Side-chain choices in a minibinder against spermine/spermidine N-acetyltransferase

How can a small protein cover a surface where leucine, isoleucine and methionine lie among lysines and glutamates? Nonpolar groups benefit from leaving water, while buried polar groups need replacement partners. This is the problem posed by a largely helical site on spermine/spermidine N-acetyltransferase from Lactobacillaceae.

The target sequence is: MYMKELSVSDVTELQKICVDTFYDAFATYNTAENMSLYLDRQYNLEKLISELKNKNTYFYFIFDDDHGAVGYLKLNTADAQSENTFKDALEIERIYIRHAFQNQGLGEILYNIAKTKATLLGKKQVWLGVWEYNQTAITFYQHYGFEFAGSRTVHLGDAPQIDLLMVKHL

The starting binder, 67 residues long, is: MKTEEEVEQEMVDFIEENGMPKYLVETLKKDLQGEDLPIEKIKDVPEENIEQVLHFQIEYQIAKLKQ

This is the structural model for those sequences.
Amino acid sequence: MYMKELSVSDVTELQKICVDTFYDAFATYNTAENMSLYLDRQYNLEKLISELKNKNTYFYFIFDDDHGAVGYLKLNTADAQSENTFKDALEIERIYIRHAFQNQGLGEILYNIAKTKATLLGKKQVWLGVWEYNQTAITFYQHYGFEFAGSRTVHLGDAPQIDLLMVKHL
Amino acid sequence: MKTEEEVEQEMVDFIEENGMPKYLVETLKKDLQGEDLPIEKIKDVPEENIEQVLHFQIEYQIAKLKQ
Repeated sequence: MYMKELSVSDVTELQKICVDTFYDAFATYNTAENMSLYLDRQYNLEKLISELKNKNTYFYFIFDDDHGAVGYLKLNTADAQSENTFKDALEIERIYIRHAFQNQGLGEILYNIAKTKATLLGKKQVWLGVWEYNQTAITFYQHYGFEFAGSRTVHLGDAPQIDLLMVKHL
Repeated sequence: MKTEEEVEQEMVDFIEENGMPKYLVETLKKDLQGEDLPIEKIKDVPEENIEQVLHFQIEYQIAKLKQ
């Protein structure tokens, strides 16, 4: 098992894990049409290649020798962040572990990539949005010193959802 | 598969080979153990070395899981 920072040469494997994780999480809550539209807009190869080339976006895998990519992380800084609310910050936009590999300490490893990256880049804070009913994730981030810092409305297809904004000051 | 001690030694060697201040050894060892790094102490890590320092941190955490 090892960490890998992604480059454009990894785009196909990145697309696969992004699609698989999104489908697993949201397919039961959405129409097939909304799923297809979201996947085509957010995870097409051209978009992923552009994001992999963006100097302010960072992708990492946790790679298992027998199973390939079992978790991934998407971090944003500066103008790549999804919101401009938090200055001098690193955003954890996506943090995912395949179901079969959950509860093995890999969530802490992915968080430690984000925390250490932010610190080495000289950022003052780390922030994220989390679905208001995702108590497991909220509890996880509170354990690492994140605090509530507002909320936002996000949309998955036509359904509005509330994300809580959480921030850790470094 | 590397041990925690092997990863730590590789980090020490990397710091010395790249002419980074010696105090970074103890500072970055604390980061390996999960402690928060003080920003003032880590700004002496050159930008070109950030990814390799991050790599040592994560290799150490993976070695720790496998014991």

All structures and outcomes here are computed, and none has been measured. Each mutant is compared with the reference, meaning the best design so far, and mutations always refer to the binder.

Q: What does L65K do in the binder's third helix?

A: The modelled interface deteriorates. Leu65 rests against target Gly105 and Ile109. Lysine keeps the Ile109 contact and hydrogen bonds to the backbone of target Gln104, but this apparently fails to replace leucine's nonpolar fit.

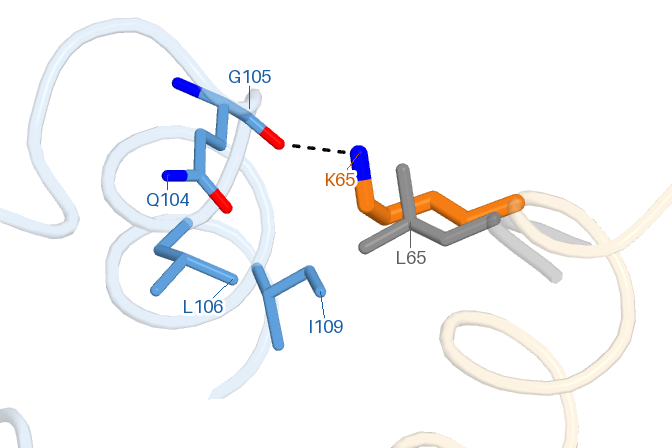
L65K beside target Gln104, Gly105 and Ile109, with the old side chain gray, the new one orange and target residues blue. The close-ups each come from a single predicted structure, whose polar contacts are dashed; a bond that most other predictions lack is treated as absent in the text.

Q: How does E51W+L54D, earlier in that helix, fare?

A: Predicted affinity is far lower. Glu51 originally bonds with target Tyr60 and Lys117, while Leu54 nestles among target Tyr60, Ile113, Thr116 and Lys117. The mutant cannot be placed reliably, so its contacts are unknown. Burying aspartate's charge is a plausible cost, although the two mutations are not separated here.

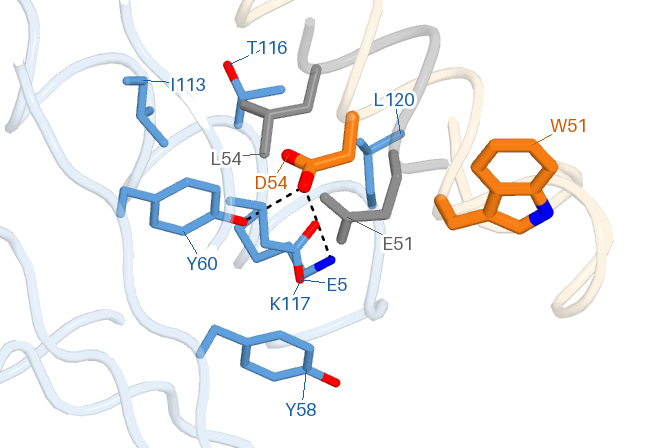
E51W+L54D with target Glu5, Tyr60, Ile113 and Lys117.

Q: What follows from Q57Y, midway along the helix?

A: The score is essentially unchanged, and the reference stays. Glutamine and tyrosine both lean on target Thr116, so the ring seems to add little.

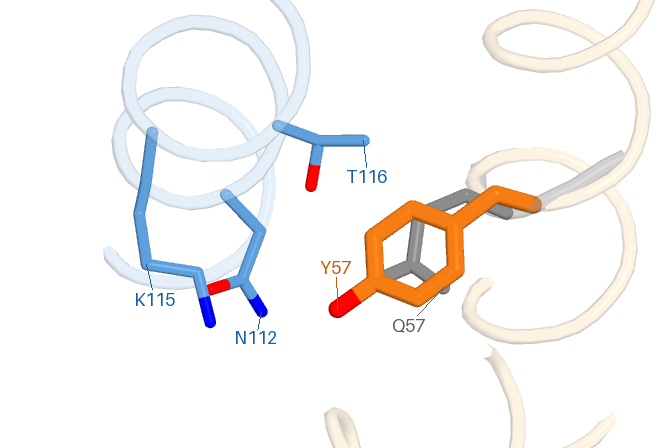
Q57Y near target Asn112, Lys115 and Thr116.

Q: And Q61F, one turn further on?

A: It underperforms in silico. Gln61 only grazes target Ile109 and Asn112, whereas phenylalanine lies against both. The added contact does not explain the loss.

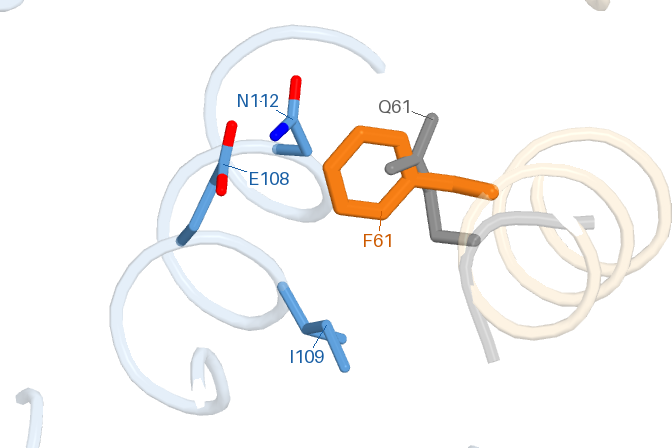
Q61F near target Glu108, Ile109 and Asn112.

Q: What about V45L+K66W, in a loop and at the helix's end?

A: The pair is computed to be unfavorable. Val45 touches target Leu120, but leucine finds no stable partner. Tryptophan meets target Met1, as Lys66 does. The lost loop contact may be responsible, though neither mutation is tested alone.

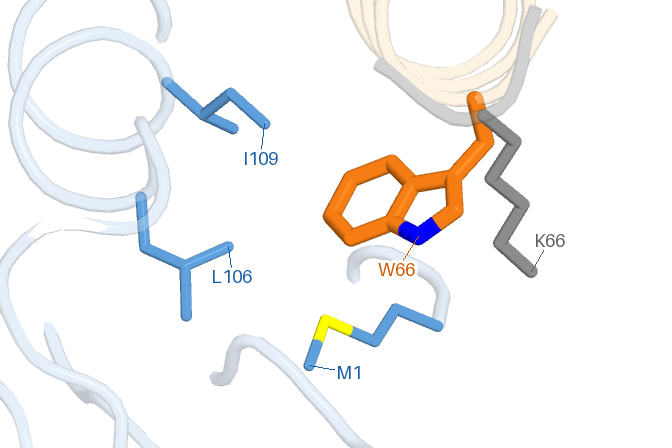
K66W with target Met1, Leu106 and Ile109.

Q: How does V45M compare?

A: It is level with the reference by the score and is not kept. Methionine preserves the contact with target Leu120, and a new hydrogen bond from binder Gln57 to target Thr116 brings no evident benefit.

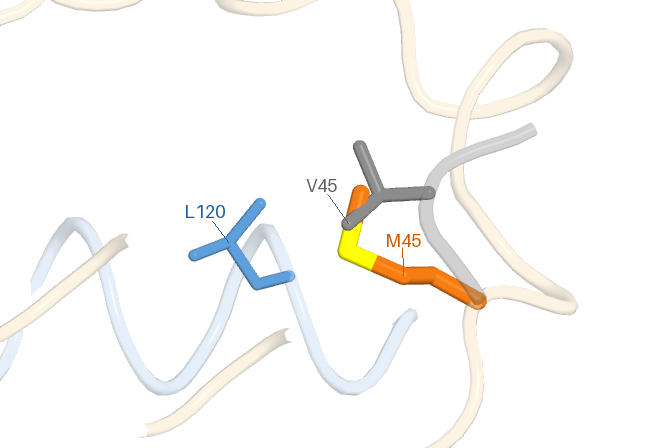
V45M beside target Leu120.

Q: What happens with I58F in the third helix?

A: The modelled interface improves greatly, and this mutant becomes the reference. Isoleucine contacts target Met3, Asn112 and Ile113. Phenylalanine instead spans the target's Met1, Tyr2, Met3, Ile62 and Ile109, suggesting that its broad ring fills a nonpolar recess between strands and helix. Elsewhere, binder Gly34 gains a backbone hydrogen bond to target Lys115.

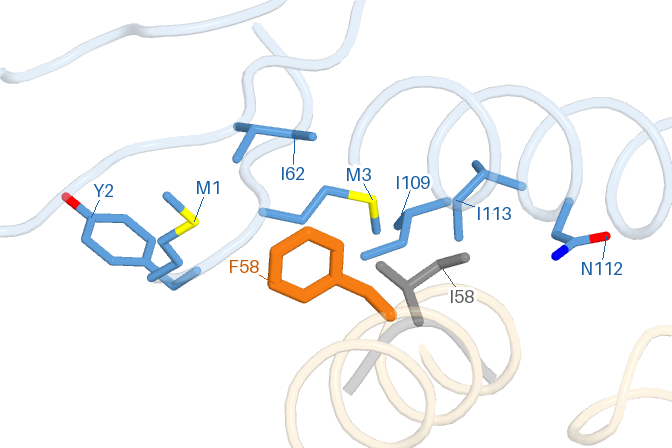
I58F among target Met1, Tyr2, Met3, Ile62 and Ile109.

Q: What is the effect of the loop mutations I39K+I42L?

A: Predicted affinity is higher, and both are carried forward. Lys39 retains isoleucine's contact with target Gly122 but leaves target Lys124, while Leu42 covers target Thr119 and Leu120 as before. Lysine may suit an exposed edge, or leucine may fit better, but the contacts do not settle it.

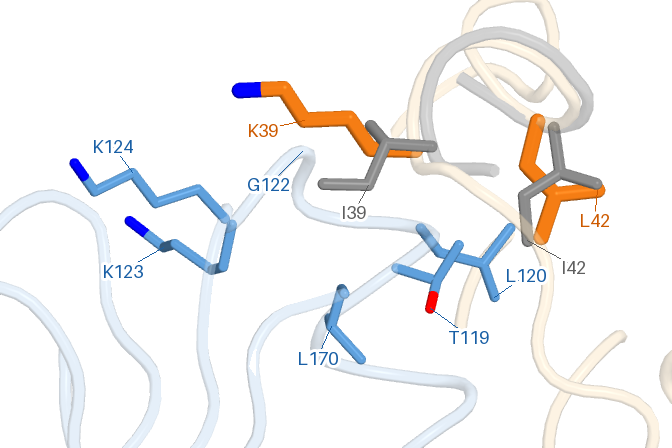
I39K+I42L with target Thr119, Leu120, Gly122 and Lys124.

Q: Where does L54W+Q57T, in the third helix, rank?

A: It is far inferior by the score. Tryptophan keeps leucine's partners, adds target Met3 and Leu120, and bonds to the backbone of target Ile113. Threonine loses glutamine's hydrogen bond to target Thr116, and binder Gly34 and Asp36 lose their links to target Lys115. The bulky ring may displace the binder, or threonine may be too short.

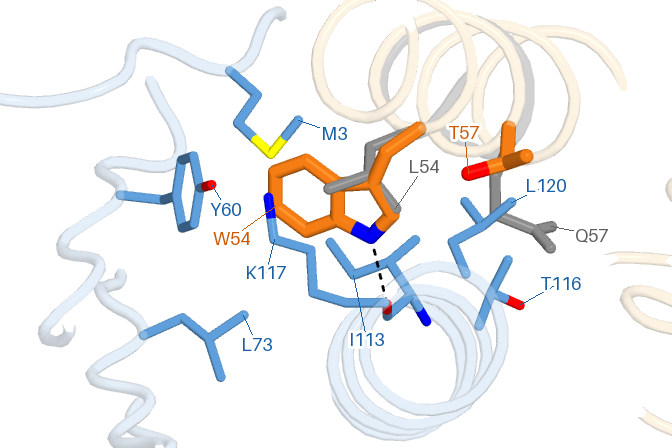
L54W+Q57T with target Met3, Tyr60, Ile113 and Thr116.

Q: What does F58Y+I62V do on neighboring turns?

A: This mutant underperforms in silico. Tyr58 hydrogen bonds to the backbone of target Met1 and Tyr2 but loses phenylalanine's contact with target Ile62. Shortening the binder's own Ile62 gives up target Met1 and nearly all contact with target Ile109. The new bonds may not repay the lost packing.

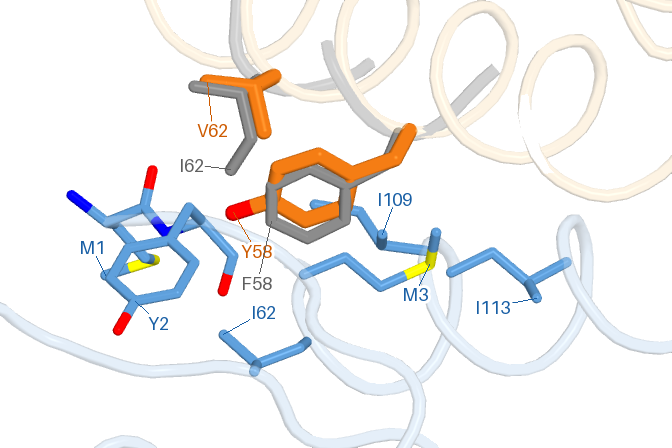
F58Y+I62V with target Met1, Tyr2, Ile62 and Ile109.

Q: How does E51L fare near the start of that helix?

A: Predicted affinity is about the same, so Glu51 stays. Leucine removes a likely repulsion from target Glu5, along with the hydrogen bond to target Tyr60 and the salt bridge to target Lys117. These effects may cancel.

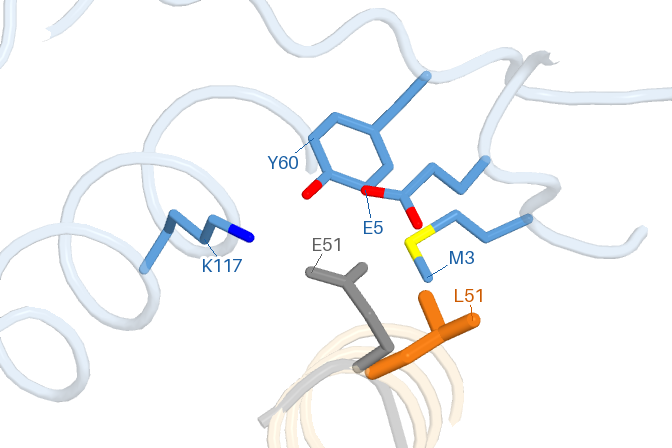
E51L near target Glu5, Tyr60 and Lys117.

Q: What comes of the adjacent mutations Q57Y+F58V?

A: The modelled interface deteriorates sharply. Valine reaches only target Met3 and Ile113, abandoning most of phenylalanine's patch. Tyr57 lacks glutamine's hydrogen bond to target Thr116, and binder Asp31 and Gly34 also lose hydrogen bonds. Since Q57Y is neutral in the starting design, the missing Phe58 ring is the likelier cause, though the background differs.

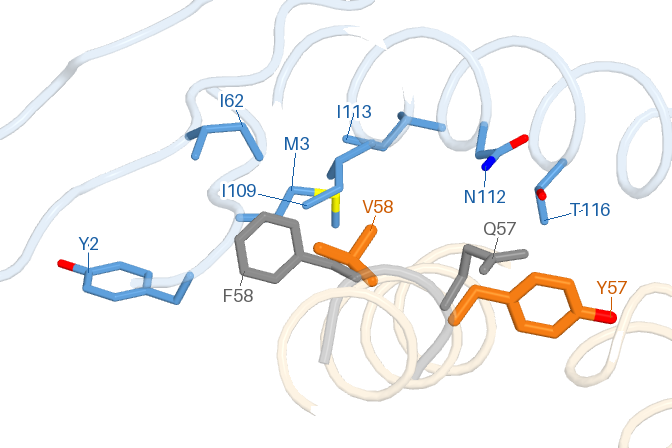
Q57Y+F58V with target Met3, Ile62, Ile113 and Thr116.

Q: And L42Q in the loop?

A: It is computed to be unfavorable. Glutamine still meets target Thr119 and Leu120, but its polar amide is probably a poorer cover for that surface. Binder Lys39 also loses touch with target Gly122.

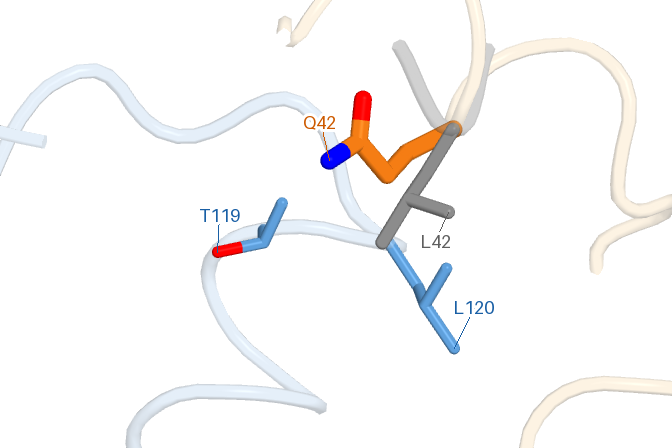
L42Q beside target Thr119 and Leu120.

Q: What about L37I, earlier in the loop?

A: It outperforms the reference in silico and takes its place. Either side chain merely brushes target Thr119, and binder Glu51 stops pressing against target Glu5 while remaining near it. The contacts offer no clear explanation.

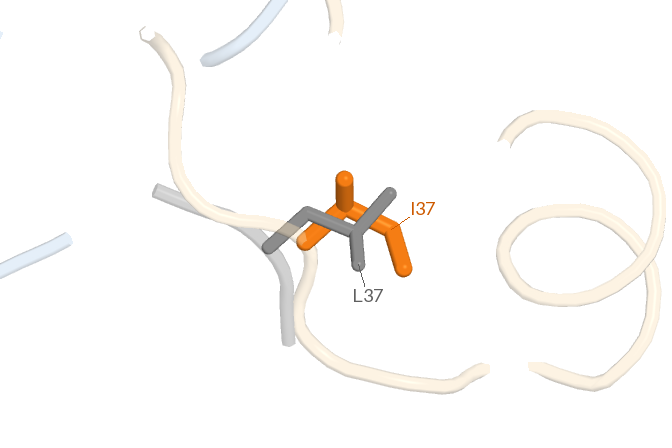
L37I, with no target residue near enough to be drawn.

Q: How does K39D+Q57Y, spanning loop and helix, compare?

A: Predicted affinity is much lower. Aspartate loses lysine's contacts with target Gly122 and Lys123. In this reference, Gln57 hydrogen bonds to target Thr116 and the backbone of target Asn112 and Ile113, whereas tyrosine touches them without bonding. Binder Gly34 and Glu35 also release target Lys115, although binder Asp31 gains a salt bridge to it. Either mutation could contribute.

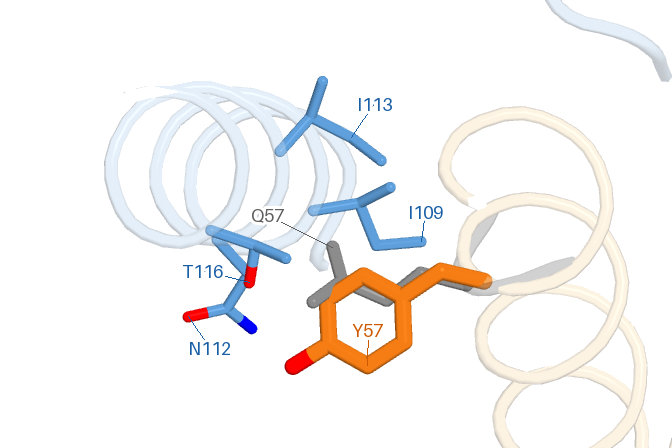
Q57Y with target Asn112, Ile113 and Thr116.

Q: What does H55Y change in the third helix?

A: The modelled interface is neither better nor worse, and His55 remains. Both rings sit against target Met3, apparently serving equally well.

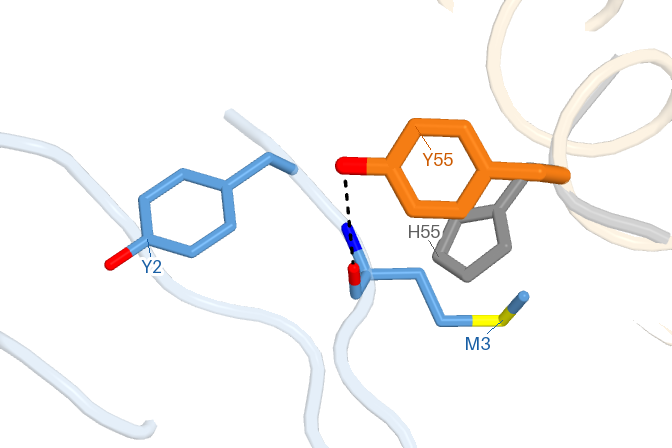
H55Y near target Tyr2 and Met3.

Q: What happens with D31Y in the second helix?

A: The mutant is inferior by the score. Tyrosine preserves aspartate's hydrogen bond to target Thr116, but binder Gly34, Glu35 and Asp36 all lose their bonds to target Lys115. A large neutral ring may unsettle the acidic loop around that lysine.

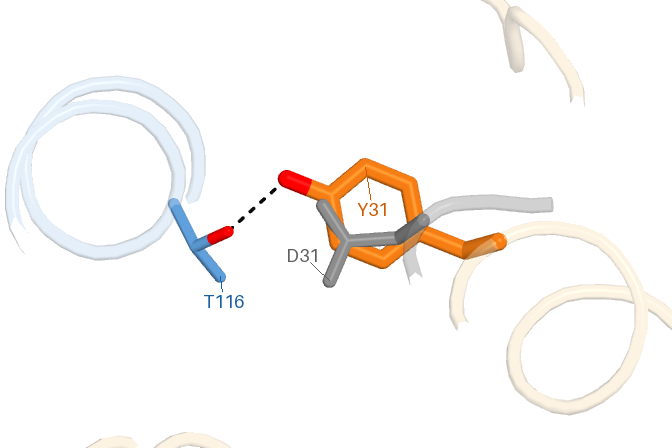
D31Y beside target Thr116.

The best design overall carries L37I+I39K+I42L+I58F. It is far superior to the start by the score, and its interface is predicted with confidence.

Its sequence is: MKTEEEVEQEMVDFIEENGMPKYLVETLKKDLQGEDIPKEKLKDVPEENIEQVLHFQFEYQIAKLKQ

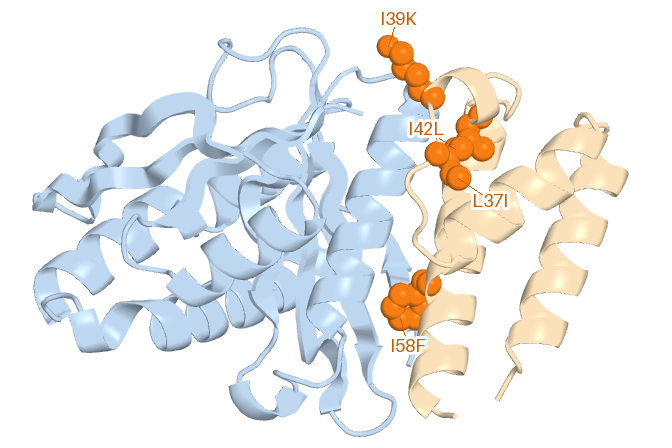
The whole final complex, with the target pale blue, the binder pale orange and side chains that differ from the start as orange spheres.

For this target, the predictions favor a helix with a well-fitted nonpolar face. Binder Phe58 gives the clearest gain, covering the target's first residues and Ile109, with binder Leu54, Ile62 and Leu65 alongside. Nonpolar side chains at binder positions 42, 45, 50 and 53 surround target Leu120. Isoleucine is preferred at 37 for unclear reasons, while Lys39 is supported only in combination with Leu42.

The favored design also meets the site's polar needs. Binder Gln57 hydrogen bonds to the target helix, and the loop from Gly34 to Asp36 holds target Lys115, with Asp31 nearby. Positions 51 and 55 tolerate the single replacements tried. The predictions argue against glutamine at 42, lysine at 65 and the aromatic rings tried at 31 and 61. With less certainty, because they come from paired mutations, they also discourage charge or extra bulk at 54 and smaller side chains at 58 and 62.